# A minibinder against a DsbD N-terminal domain protein

A loop phenylalanine, set between two glycines, was the most distinctive residue of the site. It belonged to the target, a thiol:disulfide interchange protein DsbD N-terminal domain-containing protein from Flavobacteriales, whose partner was a 71-residue minibinder. Every structure and outcome described here was computed, with nothing measured in a laboratory.

Target sequence: MKSFYSIIYLFIYQVSFSQHPVNWTINYSPQKKIVIFNATIDSNWHLYAVNVPFPNEGPLPTIIEFEKQKNYLLKGKVLQERPITKYDKGFGTKVAYYKNKTSFYQKIKPLKSSFEISGVVKYMVCDNSQCLALEKEFNMAFNHQD

Starting binder: MEFKFRFSYQWFLSNYYSQDEKTKEELAEKLIEKSKEFIESKGGEYYYENGNYIFSFDRKYAKEFLRLLRQ

A model of the two together, with the target as the first chain:
């Protein structure tokens, strides 16, 4: 009665890690008529802004693209919170980014009581040694009662 | 110093989202091939893992690489 052994789980010590350093929560406020893009950013990572000092140089900015709008219009540009700005030696340019959390805002004008807000957030997030180019799709259906 | 850029295949497709699916794939693959050629020309490496292209190269080429991706 002895050898019992034991399931030896071969722990493969692979740090198998899914690199999703930004968690998005995307909502619509019917009262304010604003789509709100909330980003929660993991420690040691930073997310680049929508409006950056030199958009054709350096890290890729955040781009929020809306699908062809039926029954609503976009009002103005995407609004952002005040980012951290500094010169980045690695990219050789001034950059604008966020740590921990931020929000972006898109005002809309509904044209009908029923509409669908969809699109994609394309973004770049970096730590000290790597950058990820990722995307977050969104789709929200809204139906106001007459 | 070595630096890594990680791009999902879906990110490459997203550059051409207004095209039909076949054209989107063709254009994305062309950009991927241009990226590979650039990285190799600078002594870097690339590989594909779990739906992502990883490009490793000397950080001094990062600005030029990002410009290529904006085309």
């Amino acid at each position: 009665m002895k050898s019992f052994y034991s399931i030896i789980y071969l722990f493969i010590y692979q740090v198998s890690f899914s690199q999703h350093p930004v968690n998005w929560t995307i909502n619509y406020s019917p009262q304010k008529k604003i789509v709100i893009f909330n980003a929660t950013i993991d420690s040691n990572w930073h997310l680049y802004a929508v409006n950056v000092p030199f958009p054709n140089e350096g890290p890729l900015p955040t781009i929020i693209e809306f699908e062809k709008q039926k029954n609503y219009l976009l009002k103005g540009k995407v609004l952002q919170e005040r980012p951290i700005t500094k010169y980045d030696k690695g990219f050789g340019t001034k950059v604008a980014y966020y740590k921990n959390k931020t929000s972006f805002y898109q005002k809309i004008k509904p044209l009908k009581s029923s509409f669908e807000i969809s699109g994609v957030v394309k973004y770049m997030v970096c730590d000290n040694s790597q950058c990820l180019a990722l995307e977050k799709e969104f789709n929200m259906a809204f139906n106001h009662q007459d | 110093m070595e630096f890594k850029f990680r791009f999902s295949y879906q990110w490459f497709l997203s550059n051409y989202y207004s095209q039909d699916e076949k054209t989107k794939e063709e254009l994305a693959e062309k950009l991927i091939e241009k990226s590979k050629e650039f990285i190799e020309s600078k002594g870097g490496e690339y590989y594909y893992e779990n739906g992502n292209y990883i490009f490793s190269f000397d950080r001094k080429y990062a600005k030029e690489f990002l410009r290529l991706l904006r085309q």

In the starting model, the binder's first strand paired with the target backbone at Ser129, Cys131 and Ala133. Its first helix lay against target Leu60, Lys122 and Glu135, while its third helix met that phenylalanine, Phe91, and the target loop from Pro55 to Leu60. Each design was made from and compared with the parent sequence, meaning the best binder up to that point. All replacements were in the binder.

## 1. p.Lys4Arg and p.Arg70Lys

The predicted affinity of the p.Lys4Arg and p.Arg70Lys variant, set against the parent sequence, came out behind. In the binder's third helix, Arg70 had hydrogen-bonded to the backbone of target Pro55, Glu57, Gly58 and Pro59; lysine kept only the bonds to Pro55 and Gly58. Binder Arg4 preserved the strand pairing and added packing against target Gln130. The poorer bonding to the loop seemed the likelier cause, although this design could not separate the replacements. Neither was kept.

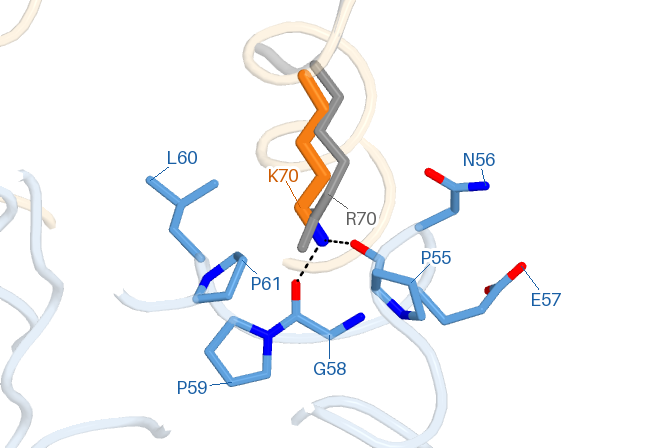
The p.Arg70Lys replacement, with the old side chain gray, the new one orange and target residues Pro55 to Pro61 blue. The close-ups each come from a single predicted structure, whose polar contacts are dashed; the description keeps to bonds found in a majority of the models.

## 2. p.Phe3Ile and p.Arg59Met

In essence, p.Phe3Ile with p.Arg59Met pushed predicted binding upward. Binder Phe3 had rested against target Phe91, Ser129, Gln130 and Cys131, whereas isoleucine met only Phe91. In the binder's third helix, Met59 retained arginine's contact with target Gly90 and also reached Phe91. A flexible, nonpolar side chain plausibly suited that aromatic ring, though neither replacement could be credited alone. Both entered the parent sequence.

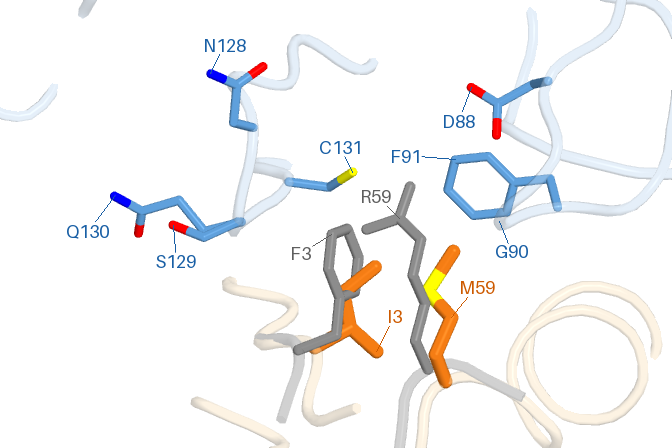
The p.Phe3Ile and p.Arg59Met replacements with target Gly90, Phe91 and Ser129 to Cys131.

## 3. p.Phe7Gln, p.Ser14His and p.Lys63Tyr

In the variant carrying p.Phe7Gln, p.Ser14His and p.Lys63Tyr, the modelled interaction was greatly weakened. Binder Phe7 had packed against target Met124 and Ala133, and Ser14 against target Lys122 and Glu135, while Lys63 had only grazed the target. The variant could not be placed reliably, so its contacts were unknown. A polar amide on a nonpolar patch, or crowding by the new rings, might have been responsible. The parent sequence stood.

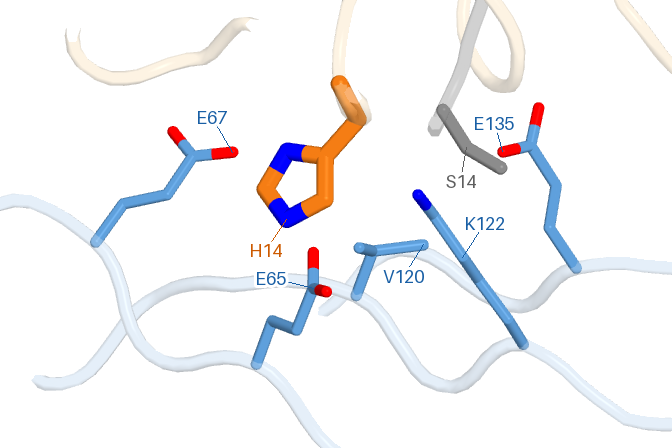
The p.Ser14His replacement with target Glu65, Glu67, Val120, Lys122 and Glu135.

## 4. p.Phe5Lys and p.Arg70Pro

With p.Phe5Lys and p.Arg70Pro introduced, computed affinity fell sharply, and no trustworthy arrangement of the complex emerged. Binder Phe5 had sat among target Phe91, Met124 and Cys131, nonpolar surroundings ill suited to a charge. Proline could not reproduce the hydrogen bonds from binder Arg70 to the target loop, and it also tends to disturb helices. Either replacement might have sufficed, and both were discarded.

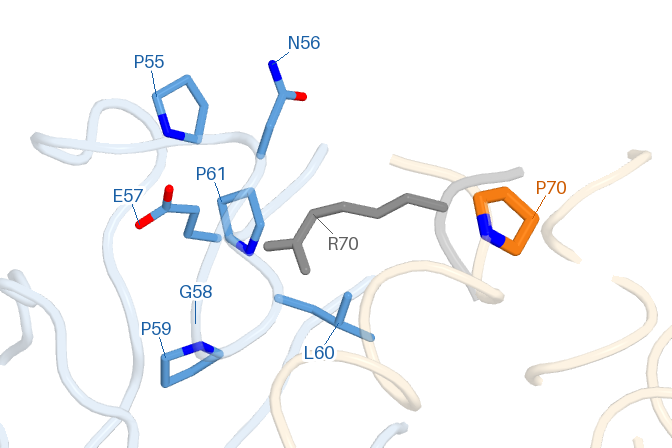
The p.Arg70Pro replacement, with the variant laid onto the parent's pose, beside target Pro55 to Pro61.

## 5. p.Tyr17Ile, p.Leu66Lys and p.Arg70Lys

With p.Tyr17Ile, p.Leu66Lys and p.Arg70Lys, predicted binding came out weaker than for the parent sequence. Binder Leu66 had contacted target Gly58, Leu60 and Phe91. Lysine there left Phe91 and hydrogen-bonded to the backbone of target Pro55, Glu57 and Pro59, partly taking over from binder residue 70, which no longer held a lasting contact. Binder Ile17 kept tyrosine's target neighbours, Glu67 and Val120, and added Glu65. The strand bond to target Ser129 also disappeared. No single cause could be assigned, and nothing was retained.

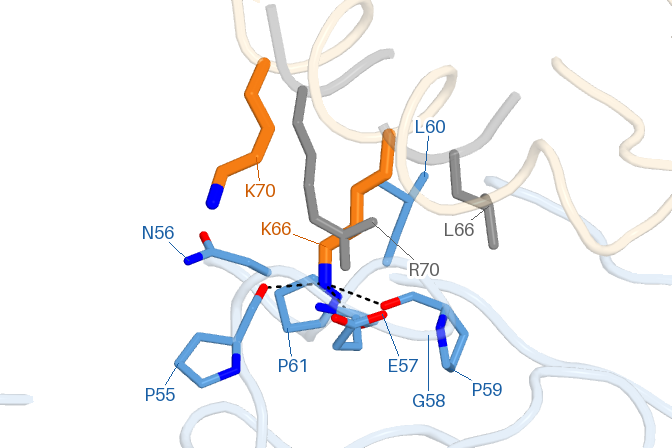
The p.Leu66Lys and p.Arg70Lys replacements with target Pro55 to Pro61.

## 6. p.Lys63Arg

The expected affinity of the p.Lys63Arg variant came out even with that of the parent sequence. Lysine, in the binder's third helix, had brushed target Glu57, Phe91 and Gly92; arginine formed a hydrogen bond to the Gly92 backbone. Such a bond competes with water, which may be why it brought no clear benefit. Lysine stayed.

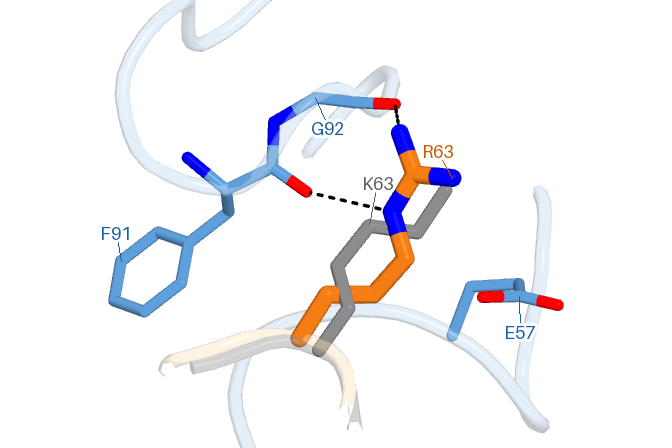
The p.Lys63Arg replacement with target Glu57, Phe91 and Gly92.

## 7. p.Ile3Val and p.Arg6Ile

Taken together, p.Ile3Val and p.Arg6Ile left predicted binding essentially where it was. Binder Val3 lost isoleucine's contact with target Phe91 and only skimmed Ser129. Binder Ile6, like arginine before it, bonded through its backbone to target Cys131 and Ala133 and leaned on Leu132. Main-chain pairing probably explained the tolerance of such different side chains at position 6. Neither replacement was adopted.

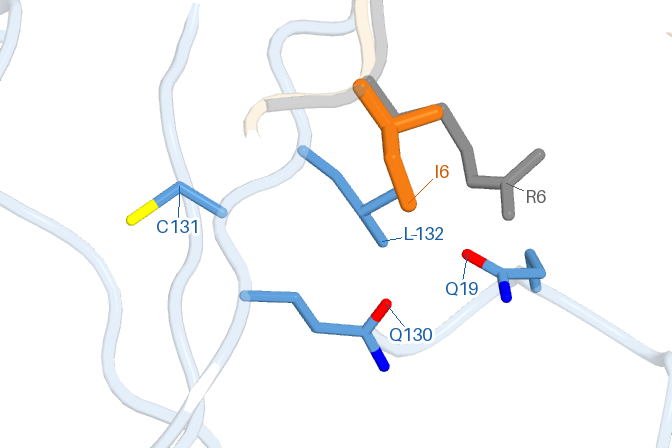
The p.Arg6Ile replacement with target Gln19, Gln130, Cys131 and Leu132.

## 8. p.Asn15Ala

The computed verdict on p.Asn15Ala was probably no real difference in affinity. Asparagine and alanine alike made only glancing contact with target Lys122 from the binder's first helix, suggesting that the amide contributed little. Elsewhere, binder Ser14 gained contact with target Val120 while binder Phe7 parted from target Met124. The parent sequence was unchanged.

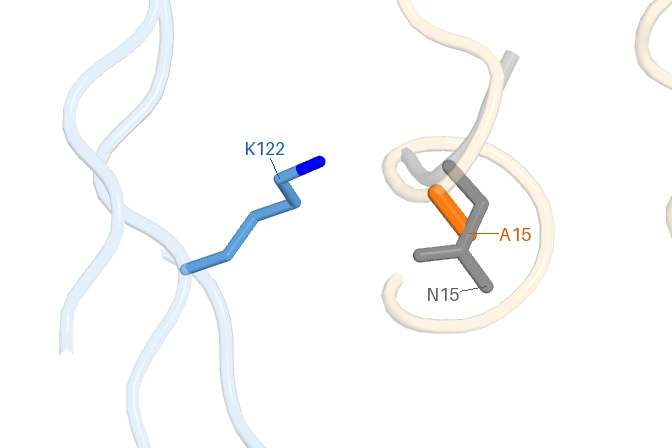
The p.Asn15Ala replacement with target Lys122.

## 9. p.Arg70Lys

In the variant carrying p.Arg70Lys alone, the predicted interaction was weakened. Lysine again bonded to the backbone of target Pro55 and Gly58 but not Glu57 or Pro59; among other shifts, binder Ile3 lost contact with target Phe91. Because the positive charge was conserved, the result pointed to geometry: arginine's broad, planar guanidinium group can serve more backbone carbonyls at once than lysine's compact ammonium group. Arg70 remained in the binder.

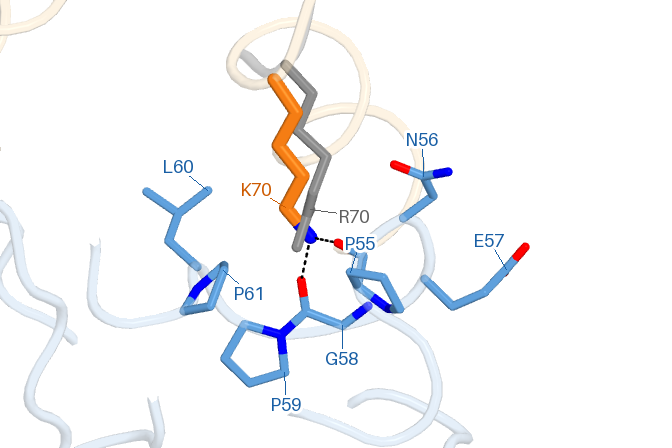
The p.Arg70Lys replacement with the target loop from Pro55 to Pro61.

## 10. p.Leu66Asn

With p.Leu66Asn introduced, modelled affinity fell steeply. Leucine had bridged target Gly58, Leu60 and Phe91, whereas asparagine touched only Gly58, forming a hydrogen bond to its backbone. Binder Ile3 and Met59 also came away from target Phe91, and binder Phe7 from target Met124. Since leucine and asparagine are similar in size, the likely cause was polarity within a hydrophobic cluster, for which the new bond did not compensate. Leucine was retained.

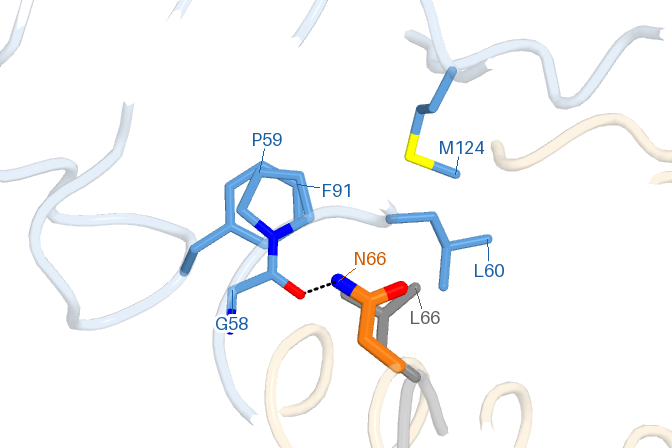
The p.Leu66Asn replacement with target Gly58, Pro59, Leu60, Phe91 and Met124.

## 11. p.Tyr17Arg

With p.Tyr17Arg, predicted binding came out stronger than for the parent sequence. Tyrosine, in a binder loop, had lain against target Glu67 and Val120. Arginine maintained the Val120 contact and formed a salt bridge with Glu67. Its aliphatic stem and charged tip appeared to match a surface where a nonpolar residue adjoined an acidic one. The replacement was carried forward.

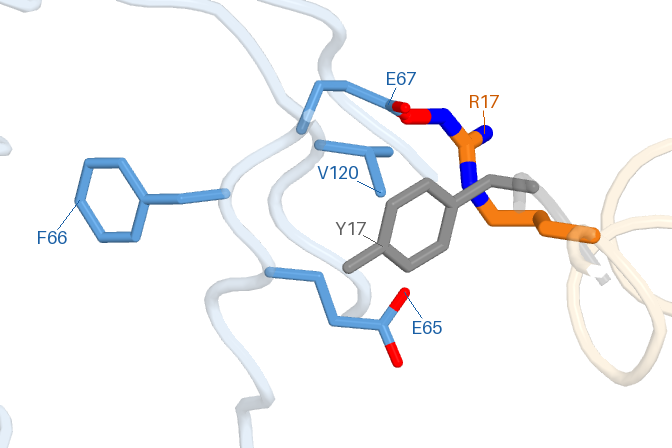
The p.Tyr17Arg replacement with target Glu65, Phe66, Glu67 and Val120.

## 12. p.Gln10Gly

The computed affinity of the p.Gln10Gly variant, set against the parent sequence, came out ahead. Glutamine and glycine, in the binder's first helix, both scarcely met target Glu135, so local contacts did not explain the gain. Elsewhere, binder Ser8 gained a backbone bond to target Ala133, Trp11 packed against target Leu134, and Arg17 formed a salt bridge with target Glu137, although Ser14 lost a bond to target Lys122. Removing the side chain may have let the binder settle more closely. Glycine joined the parent sequence.

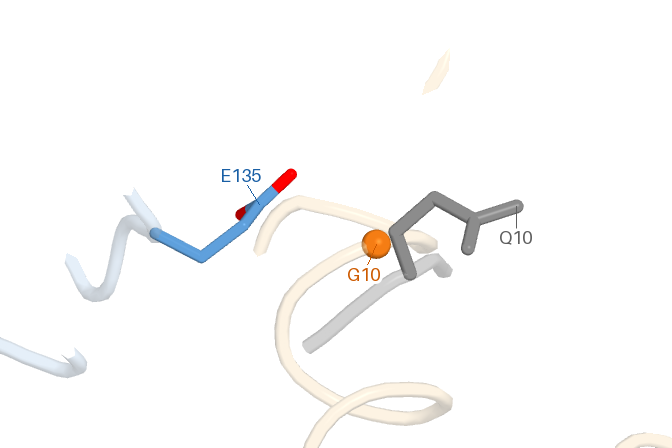
The p.Gln10Gly replacement with target Glu135.

## 13. p.Arg6Thr, p.Phe7Val and p.Trp11Phe

In sum, p.Arg6Thr, p.Phe7Val and p.Trp11Phe moved predicted binding upward. Binder Thr6 gave up a hydrogen bond to target Gln19 but kept the strand pairing. Binder Val7 retained target Ala133 while relinquishing Leu60 and Met124, and binder Phe11 preserved tryptophan's contacts and added target Lys122. Binder Leu66 now reached target Met124, while Phe5 left target Phe91.

Threonine and valine both favour strands, and the smaller side chains may have allowed the interface to repack, but their individual shares were unresolved. All three replacements were kept.

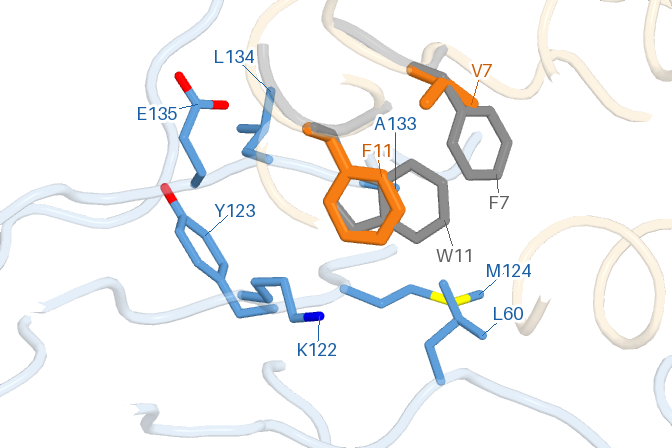
The p.Trp11Phe and p.Phe7Val replacements with target Leu60, Lys122 to Met124 and Ala133 to Glu135.

## 14. p.Leu66Met

The prediction for p.Leu66Met was probably no real change in affinity. Methionine kept leucine's contacts with target Gly58, Leu60, Phe91 and Met124 and added Pro59, while binder Leu69 reached target Leu60. Beside the asparagine result, this suggested that nonpolar bulk mattered more here than exact shape. Leucine remained in the parent sequence.

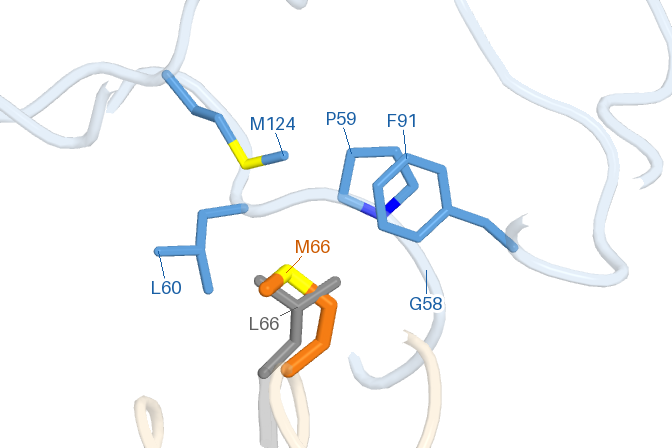
The p.Leu66Met replacement with target Gly58, Pro59, Leu60, Phe91 and Met124.

## 15. p.Ser14Ala

In the p.Ser14Ala variant, the modelled interaction was preserved. Serine, in the binder's first helix, had rested on target Lys122; alanine did likewise and also met target Val120. The hydroxyl therefore seemed dispensable, and the added nonpolar contact too modest to matter. The replacement was not carried forward.

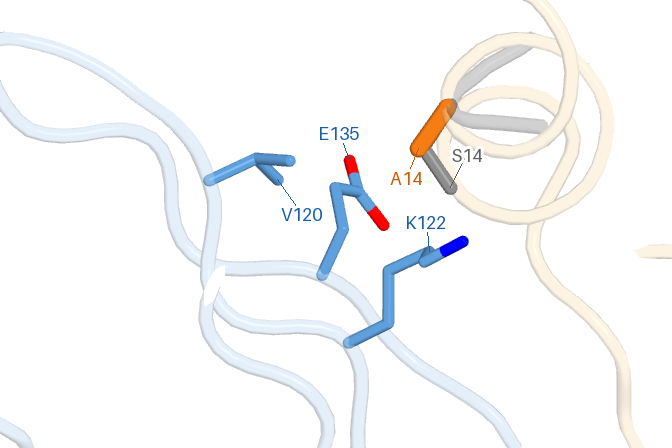
The p.Ser14Ala replacement with target Val120, Lys122 and Glu135.

## 16. p.Phe12Leu, p.Asn15Lys and p.Gln19Tyr

With p.Phe12Leu, p.Asn15Lys and p.Gln19Tyr introduced, expected affinity held steady. Binder positions 12, in the first helix, and 19, in a loop, had no persistent contact with the target before or after, and position 15 stayed at the fringe of target Lys122. Their peripheral location probably accounted for the tolerance. None was adopted.

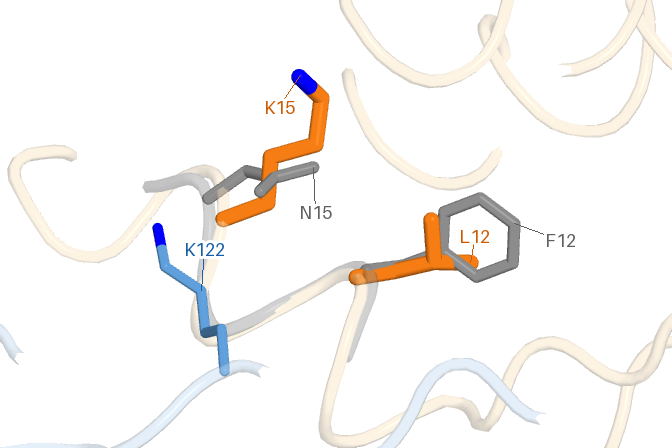
The p.Asn15Lys and p.Phe12Leu replacements with target Lys122.

## 17. p.Lys4Thr and p.Ser56Thr

With p.Lys4Thr and p.Ser56Thr, predicted binding came out about equal to that of the parent sequence. Binder Thr4 lost lysine's packing against target Gln130 but maintained the backbone bonds to target Ser129 and Cys131, apparently the more important role. Position 56, in the binder's third strand, made no stable target contact in either form. The parent sequence stood.

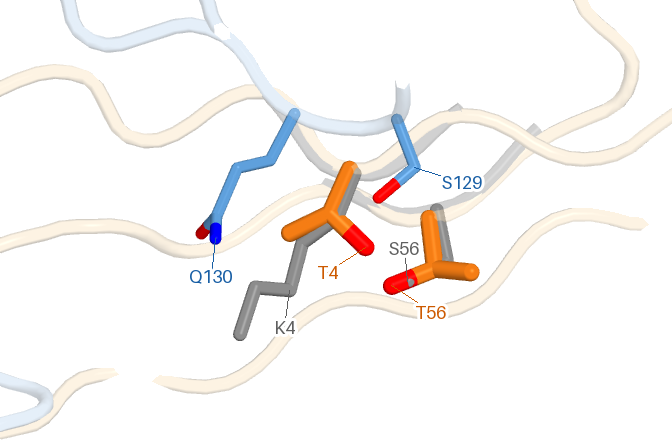
The p.Lys4Thr and p.Ser56Thr replacements with target Ser129 and Gln130.

## The resulting binder and the target's preferences

The best sequence was that of design 13, predicted to bind far more strongly than the starting binder, with a confidently modelled interface. It carried p.Phe3Ile, p.Arg6Thr, p.Phe7Val, p.Gln10Gly, p.Trp11Phe, p.Tyr17Arg and p.Arg59Met.

Final binder: MEIKFTVSYGFFLSNYRSQDEKTKEELAEKLIEKSKEFIESKGGEYYYENGNYIFSFDMKYAKEFLRLLRQ

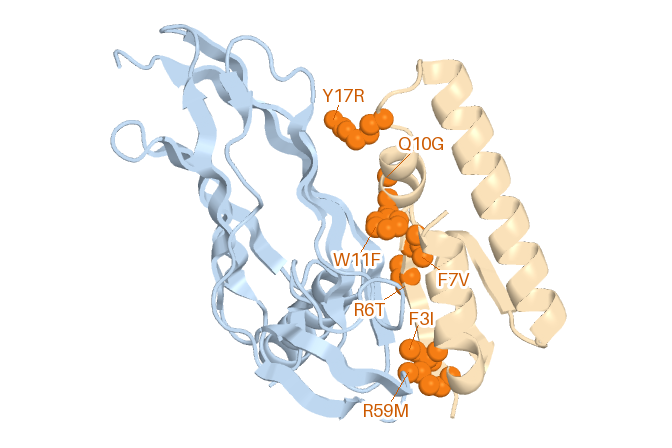
The whole final complex, with the target pale blue, the binder pale orange and side chains that differ from the start as orange spheres.

The predictions favoured a binder strand paired with target Ser129, Cys131 and Ala133 through the backbone of positions 4, 6 and 8, with varied side chains tolerated at 4 and 6. Beside it, they favoured nonpolar cover for target Leu60, Phe91 and Met124, notably leucine or methionine at binder position 66. Binder Phe5, Phe11 and Met59 completed that cover, although none was tested alone.

Arginine was preferred at binder position 70, facing the backbone of the target's Pro55 to Pro59 loop, and at position 17, facing target Glu67 and Glu137. Glycine was preferred to glutamine at binder position 10, perhaps indirectly.

The predictions argued against asparagine at binder position 66 and lysine at 70. Less certainly, because they appeared only in combinations, lysine at 5 or 66, glutamine at 7, histidine at 14, tyrosine at 63 and proline at 70 were also choices to avoid.